# Nanobody edits against the ribosomal processing cysteine protease Prp

Target, Prp from the Terrabacteria group: MTTYYIERKTNEALIEVKGHAGCGTSGHDIVCAAISMACQMTANLIDKLDLRYNILDLVCEEGYFRLQVKTDNHVVLGIFDNLEEHLIELHSQYPKYLKMKK

Starting nanobody, numbered sequentially along the chain: QVQLQESGGGLVQAGGSLRLSCAASGSGFSILDMGWYRQAPGKEREFVAAIKSGGGTKYADSVKGRFTISRDNAKNTVYLQMNSLKPEDTAVYYCAVLARRGFITLYWGQGTQVTVSS

This is the structural model for those sequences.
Amino acid sequence: MTTYYIERKTNEALIEVKGHAGCGTSGHDIVCAAISMACQMTANLIDKLDLRYNILDLVCEEGYFRLQVKTDNHVVLGIFDNLEEHLIELHSQYPKYLKMKK
Amino acid sequence: QVQLQESGGGLVQAGGSLRLSCAASGSGFSILDMGWYRQAPGKEREFVAAIKSGGGTKYADSVKGRFTISRDNAKNTVYLQMNSLKPEDTAVYYCAVLARRGFITLYWGQGTQVTVSS
Repeated sequence: MTTYYIERKTNEALIEVKGHAGCGTSGHDIVCAAISMACQMTANLIDKLDLRYNILDLVCEEGYFRLQVKTDNHVVLGIFDNLEEHLIELHSQYPKYLKMKK
Repeated sequence: QVQLQESGGGLVQAGGSLRLSCAASGSGFSILDMGWYRQAPGKEREFVAAIKSGGGTKYADSVKGRFTISRDNAKNTVYLQMNSLKPEDTAVYYCAVLARRGFITLYWGQGTQVTVSS
């Protein structure tokens, strides 16, 4: 089972994903693989677009992902929002595999 | 995980120069994108410079024209040449691994203190 946590402030946003998914290969089911790929692609896309200076913190380990970003850049905000929207959808479709941590 | 050891920090007068070194131990140095971050007292850690495995470089605006990042793959070492130092450059400087084979990561060495006196 994987949990995700999202926190938003005026100019910063944080996502933390842990459990079977995150970075690496700790889980083997399709939902775990989807979560892990989405996290890795999100961080890597920020870097590929030359926007990594907006990353305040990044941890990418087996079963754990943490991304904290400045959100005053609209592209970075859009990339972060895209990950959040996909995690919300996966939680809705697969509530046994992914849960929101309050 | 690659182990990082920074050296070359110290006390220097404003307008002076220092060269920081970061020795990487472990395998695969040539495929790493490397960089330097710094953290001044009471401030967030901030990006300083990066050098890709292929040699491309990037700099924070505050250090462009004054700092030069370079690498020596034979010695598994990254350098930061810091010229025209200002009191505002006073910080702990951290060597970092930024990517492996183009895949983003972020982890740090122990840091080396740079102090620029007026």

Nothing was measured in the laboratory; all structures and outcomes are computed predictions.

## Y59R and I104W

In the starting binder, CDR2 Tyr59 grazed target Tyr53, while CDR3 Ile104 packed against target Ala43, Asn44, Asp47, Arg52 and Leu58 and hydrogen-bonded to the Asn44 backbone. Predicted binding was weaker with the two edits. No reliable pose emerged; tryptophan may have been too bulky, but neither edit was tested alone.

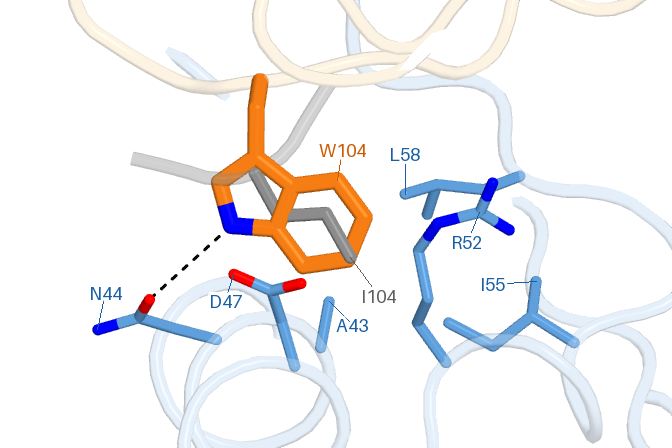
I104W (old side chain gray, new orange) with target residues in blue, including Asn44, Asp47 and Arg52. The close-ups each come from a single predicted structure, whose polar contacts are dashed; the discussion ignores those that don't recur across predictions.

## G102R and I104L

Binder Gly102, in CDR3, only brushed target Asn44 and Lys48, while Ile104 held the contacts just described. The calculation favored this variant, and both edits were kept. Arg102 found no steady partner and Leu104 packed on target Asn44 and Asp47. Binder Asp33 gained contact with target Arg52, and binder Phe103 with target Cys23 and Gly24, suggesting that the loop had settled into a better fit.

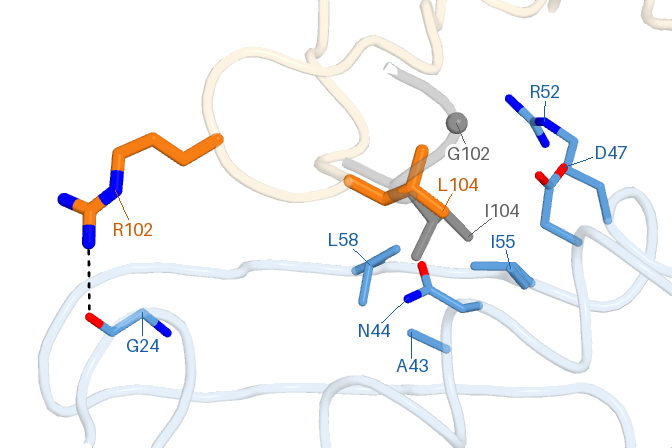
I104L and G102R with target Gly24, Asn44, Asp47 and Arg52.

## L106D

CDR3 Leu106 packed on the target's strand residue Leu58, and their backbones shared a hydrogen bond. With aspartate, predicted binding was much weaker than for the best design so far. The model could not place the variant confidently, plausibly because burying a charge against leucine is costly.

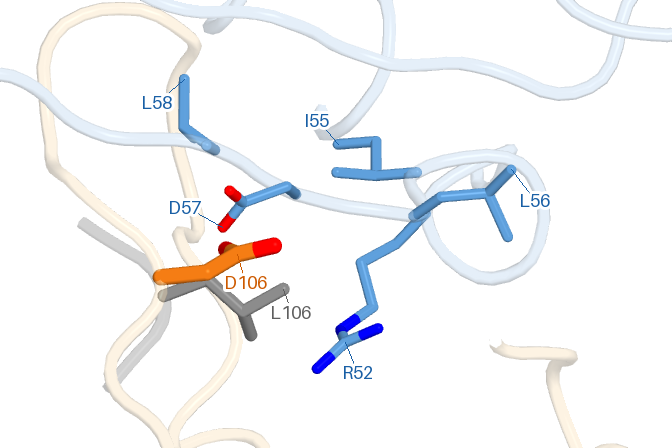
L106D, overlaid on the earlier pose, with target Ile55, Asp57 and Leu58.

## K52T and T105F

The binder's CDR2 Lys52 formed a salt bridge with target Asp50, and its CDR3 Thr105 lay in slight contact with target Leu58 and Cys60. The pair was strongly disfavored by the calculation. Without a dependable pose, loss of the salt bridge could not be distinguished from crowding by the new ring.

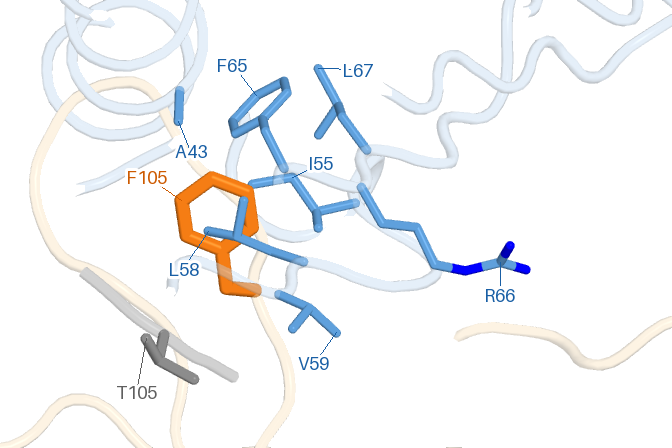
T105F, overlaid on the earlier pose, with target Leu58, Val59 and Phe65.

## L106F

This edit placed an aromatic ring where binder Leu106 rested on target Leu58. Predicted binding weakened. Phe106 kept the backbone bond and packed on target Ile55 and Leu58, while binder Tyr37 lost a hydrogen bond to target Arg52. The ring probably fitted this strand less well than an aliphatic side chain.

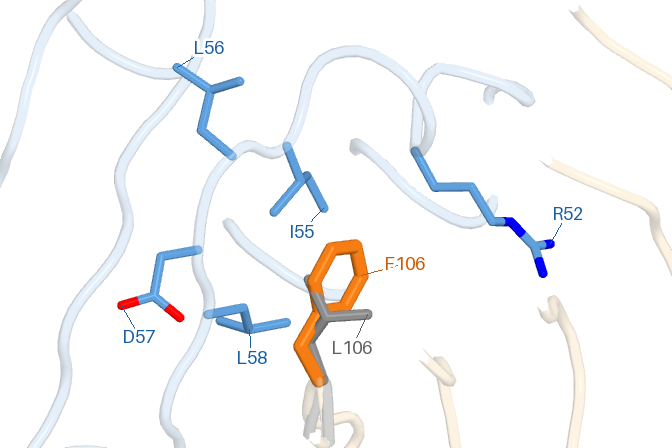
L106F with target Ile55, Asp57 and Leu58.

## F103R and L104P

In CDR3, Phe103 covered target Cys23, Gly24, Gln40 and Cys60, and Leu104 lay against target Asn44 and Asp47. The variant had far weaker predicted binding and no trustworthy pose. Arginine put a charge on a largely nonpolar patch and proline constrained the backbone; either could have been responsible.

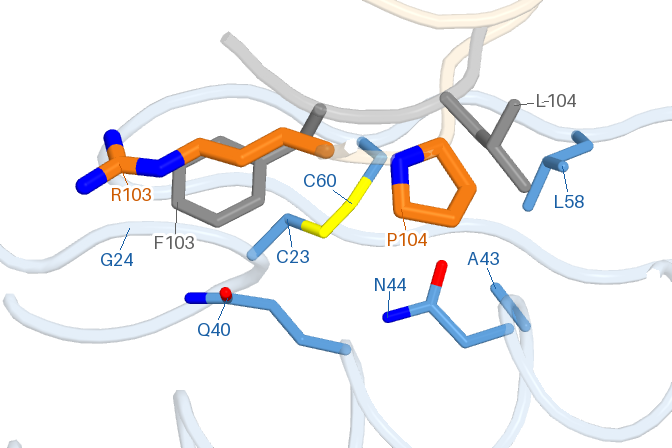
L104P and F103R with target Cys23, Gln40, Asn44 and Cys60.

## R100A

CDR3 Arg100 made only glancing contact with target Asn44. The calculation strongly disfavored alanine. No confident pose remained, which so small a contact did not explain; the arginine may have supported the loop's shape.

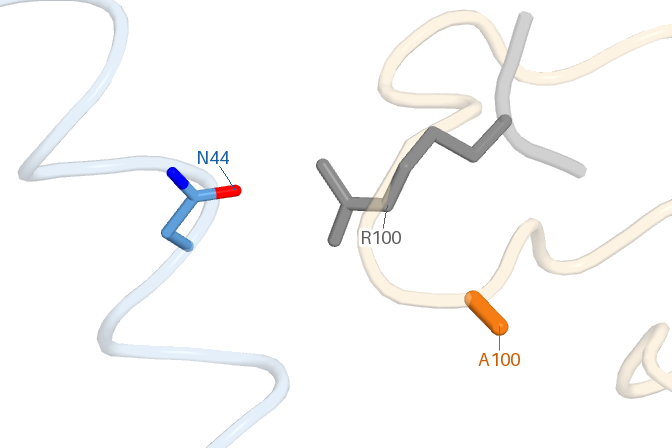
R100A, overlaid on the earlier pose, with target Asn44.

## L98Y and L106I

At opposite ends of CDR3, Leu98 packed on target Asp47 and Leu106 on target Leu58. Predicted binding was stronger, and both edits were carried forward.

The pose shifted. Tyr98 lay against the target's helical Arg52 and Tyr53, while Ile106 kept the backbone bond and touched target Ile55, Asp57 and Leu58. Binder Asp33 gained a hydrogen bond to target Tyr53 and binder Ala50 packed on it, although binder Tyr37 lost its bond to target Arg52. Aromatic rings pack well against arginine and tyrosine, and isoleucine suits strands, so both edits may have helped.

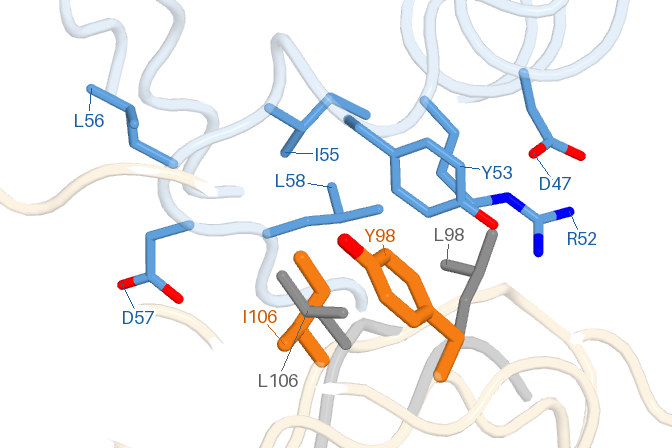
L106I and L98Y with target Arg52, Tyr53, Ile55 and Leu58.

## Y98I

Binder Tyr98 contacted target Arg52 and Tyr53 in the best design so far. Isoleucine made predicted binding much weaker. It reached only Arg52, and binder Asp33 lost its hydrogen bond to target Tyr53, as Ala50 did its packing. The ring appeared to hold this cluster together.

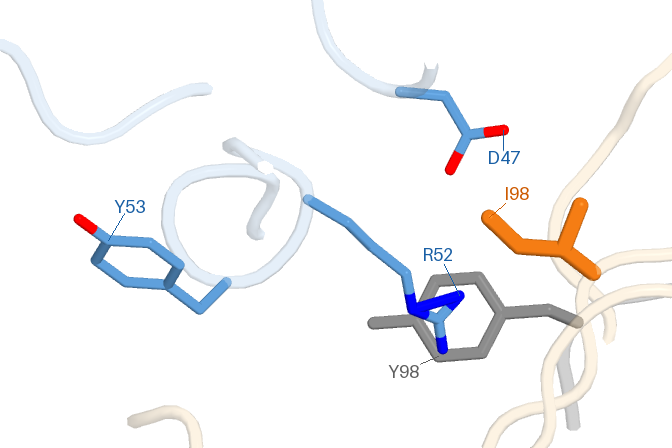
Y98I with target Asp47, Arg52 and Tyr53.

## T105N

Binder Thr105 now hydrogen-bonded to the backbone of target Cys60. Asparagine was favored by the calculation and was retained. It preserved the bond and also packed on Cys60. Its polar group may have met the strand at a better angle, though the contacts did not establish this.

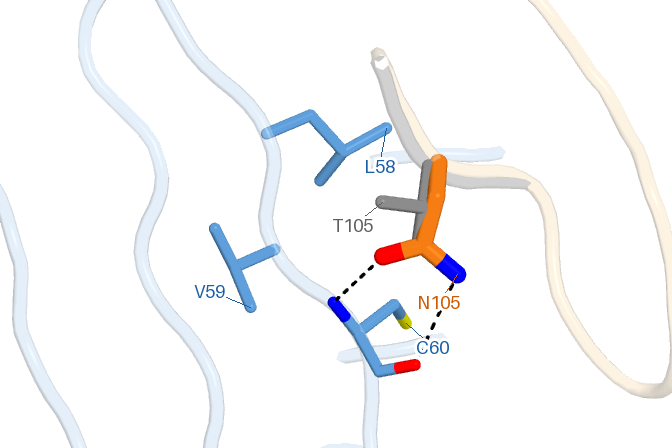
T105N with target Leu58, Val59 and Cys60.

## D33H

CDR1 Asp33 packed on target Arg52 and Tyr53, forming a salt bridge with the first and a hydrogen bond with the second. With histidine, predicted binding fell sharply. His33 packed on and hydrogen-bonded to Arg52, but the salt bridge was gone. Binder Tyr98 traded target Tyr53 for Asp47 and Leu58, while binder Ala50 and Leu104 lost contact with target Tyr53 and Leu58, respectively. The carboxylate had probably anchored both helical residues at once.

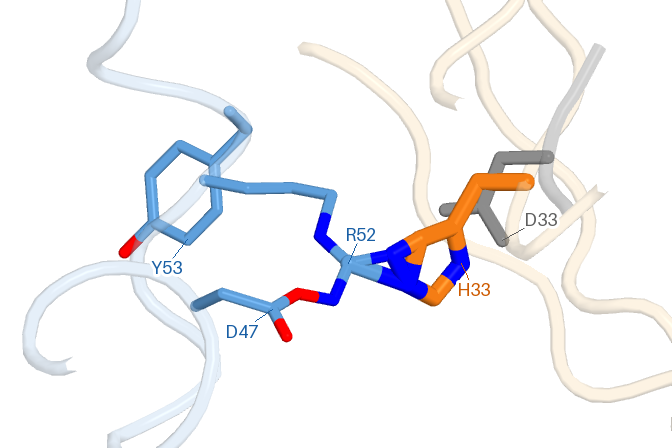
D33H with target Asp47, Arg52 and Tyr53.

## N105S

Binder Asn105 both packed on target Cys60 and bonded to its backbone. Serine left predicted binding essentially unchanged, and asparagine stayed. Ser105 kept only the hydrogen bond, suggesting that the packing was dispensable. Threonine had made that bond too, so the contacts did not explain its poorer showing.

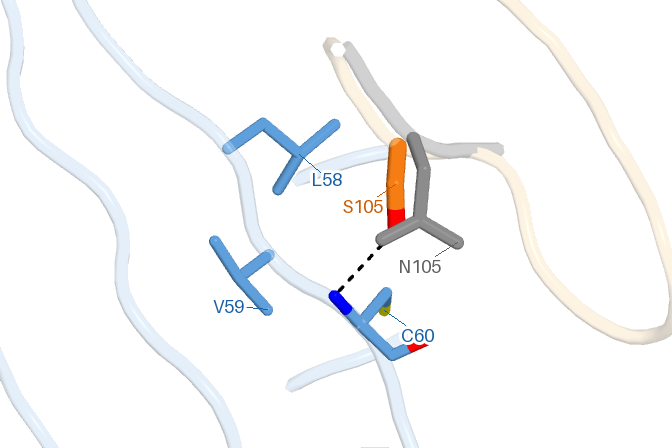
N105S with target Leu58, Val59 and Cys60.

## Y98W

This edit enlarged the binder ring lying against target Arg52 and Tyr53. Predicted binding strengthened, and the variant became the best design so far. Trp98 touched the same two residues, so the gain probably came from its broader face covering them more fully.

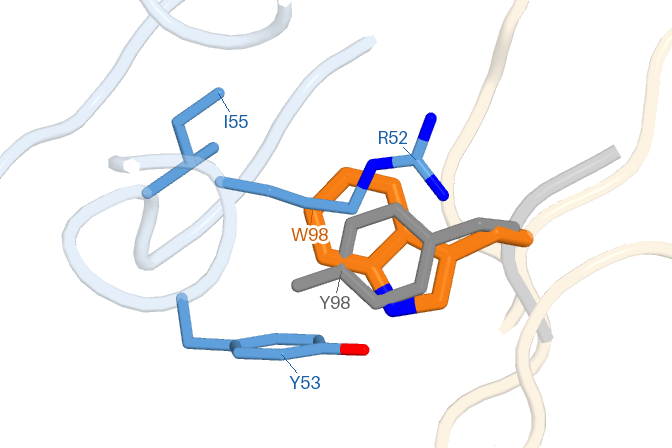
Y98W with target Arg52, Tyr53 and Ile55.

## R102Q and F103L

Binder Arg102 skimmed target Glu62, and binder Phe103 packed on target Cys23, Gly24, Gln40, Cys60 and Glu61. The calculation disfavored the combination. Gln102 had no lasting contact, and Leu103 missed Gly24 and Glu61. Reduced coverage was a plausible cause, but so was removing a positive charge near the target's glutamates.

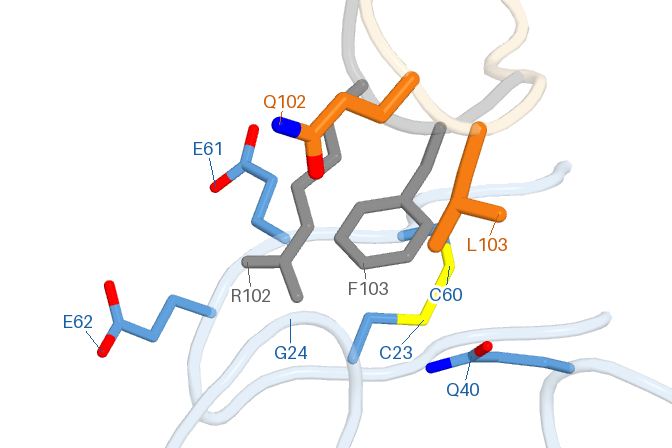
F103L and R102Q with target Cys23, Gly24, Cys60 and Glu62.

## A50G and F103K

CDR2 Ala50 rested on target Tyr53, and Phe103 spanned the patch around target Cys23 and Cys60. Predicted binding was weaker for this variant. Gly50 scarcely reached Tyr53, and Lys103 retained only target Gln40 and Cys60. Both edits removed nonpolar packing, and either may have contributed.

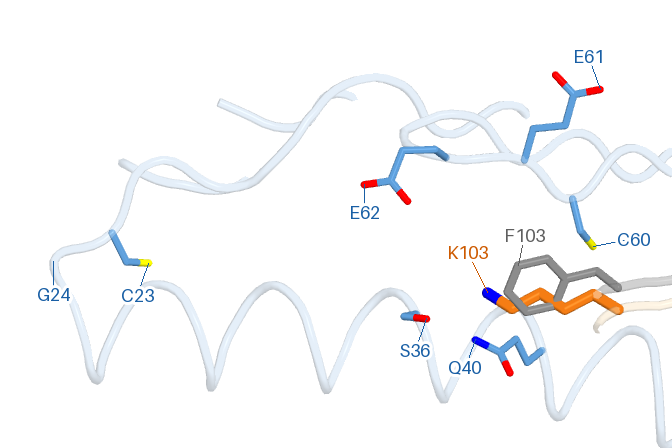
F103K with target Cys23, Gly24, Gln40 and Cys60.

## A50I

Here isoleucine replaced the binder methyl group that touched target Tyr53. The edit was disfavored by the calculation. Ile50 only grazed target Arg52 and Tyr53, and Tyr53 lost its hydrogen bond with binder Asp33 and its packing with binder Trp98. New salt bridges, from binder Glu44 to target Lys9 and binder Lys52 to target Asp50, did not compensate. The larger side chain probably pushed the cluster apart.

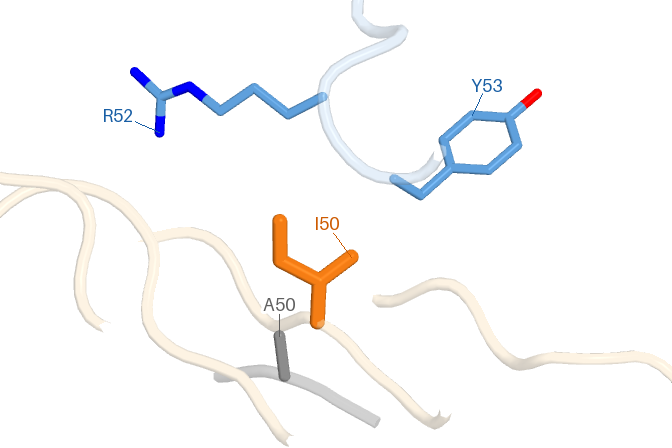
A50I with target Arg52 and Tyr53.

## W98V

Binder Trp98 lay across target Arg52 and Tyr53. Valine gave far weaker predicted binding. Like isoleucine, it reached only Arg52, and the Tyr53 contacts of binder Asp33 and Ala50 were lost. New bonds from binder Lys52 to target Asp50 and binder Arg100 to target Asn44 did not offset this, again suggesting that the cluster depended on a ring.

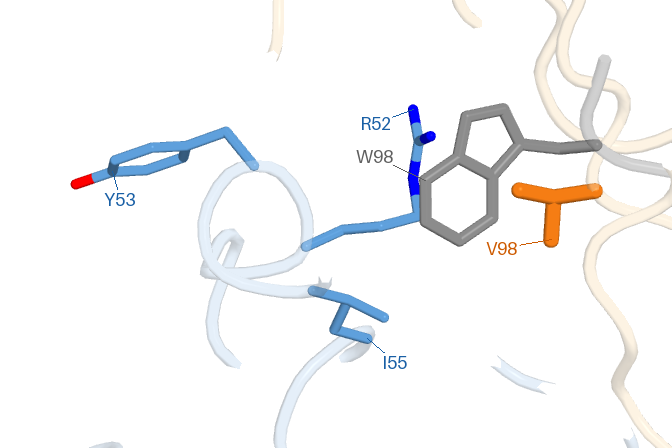
W98V with target Arg52, Tyr53 and Ile55.

## The resulting design

The best design overall carried L98W, G102R, I104L, T105N and L106I. Its interface was modelled confidently, and its predicted binding was far stronger than at the start.

Final sequence: QVQLQESGGGLVQAGGSLRLSCAASGSGFSILDMGWYRQAPGKEREFVAAIKSGGGTKYADSVKGRFTISRDNAKNTVYLQMNSLKPEDTAVYYCAVWARRRFLNIYWGQGTQVTVSS

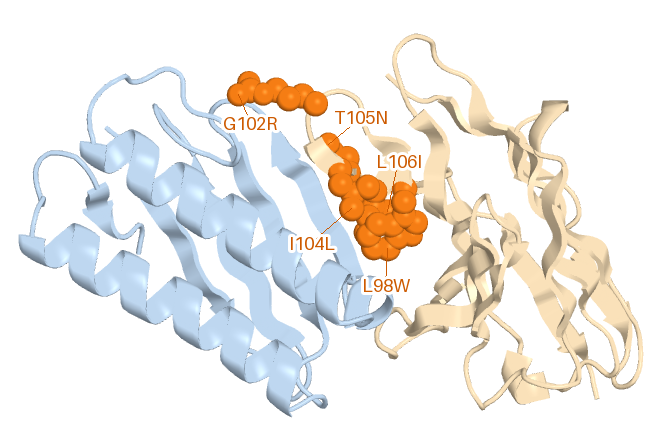
The final complex, with the target pale blue, the binder pale orange and side chains differing from the start as orange spheres.

## What the predictions favored against Prp

At the target's helical Arg52 and Tyr53, the predictions favored a large aromatic at binder position 98, with tryptophan ahead of tyrosine, an aspartate at 33 that bonded to both residues, and a small alanine at 50. Binder Phe47 and Lys58 also packed on Tyr53, but were never varied.

Along the target strand from Leu56 to Cys60, they favored an aliphatic residue at binder position 106, paired by its backbone with Leu58, and asparagine or serine at 105, bonded to the Cys60 backbone. Binder Leu104 added packing on Leu58, and the unedited framework residues Tyr37, Arg45 and Trp108 bonded to target residues 55 to 57. Binder Phe103 covered the patch around target Cys23 and Cys60; every variant replacing it was disfavored, although each carried a second edit.

The predictions argued against isoleucine or valine at binder position 98, histidine at 33, bulk at 50, aspartate or phenylalanine at 106, and alanine in place of Arg100. New salt bridges elsewhere did not make up for loosening the contacts around target Tyr53.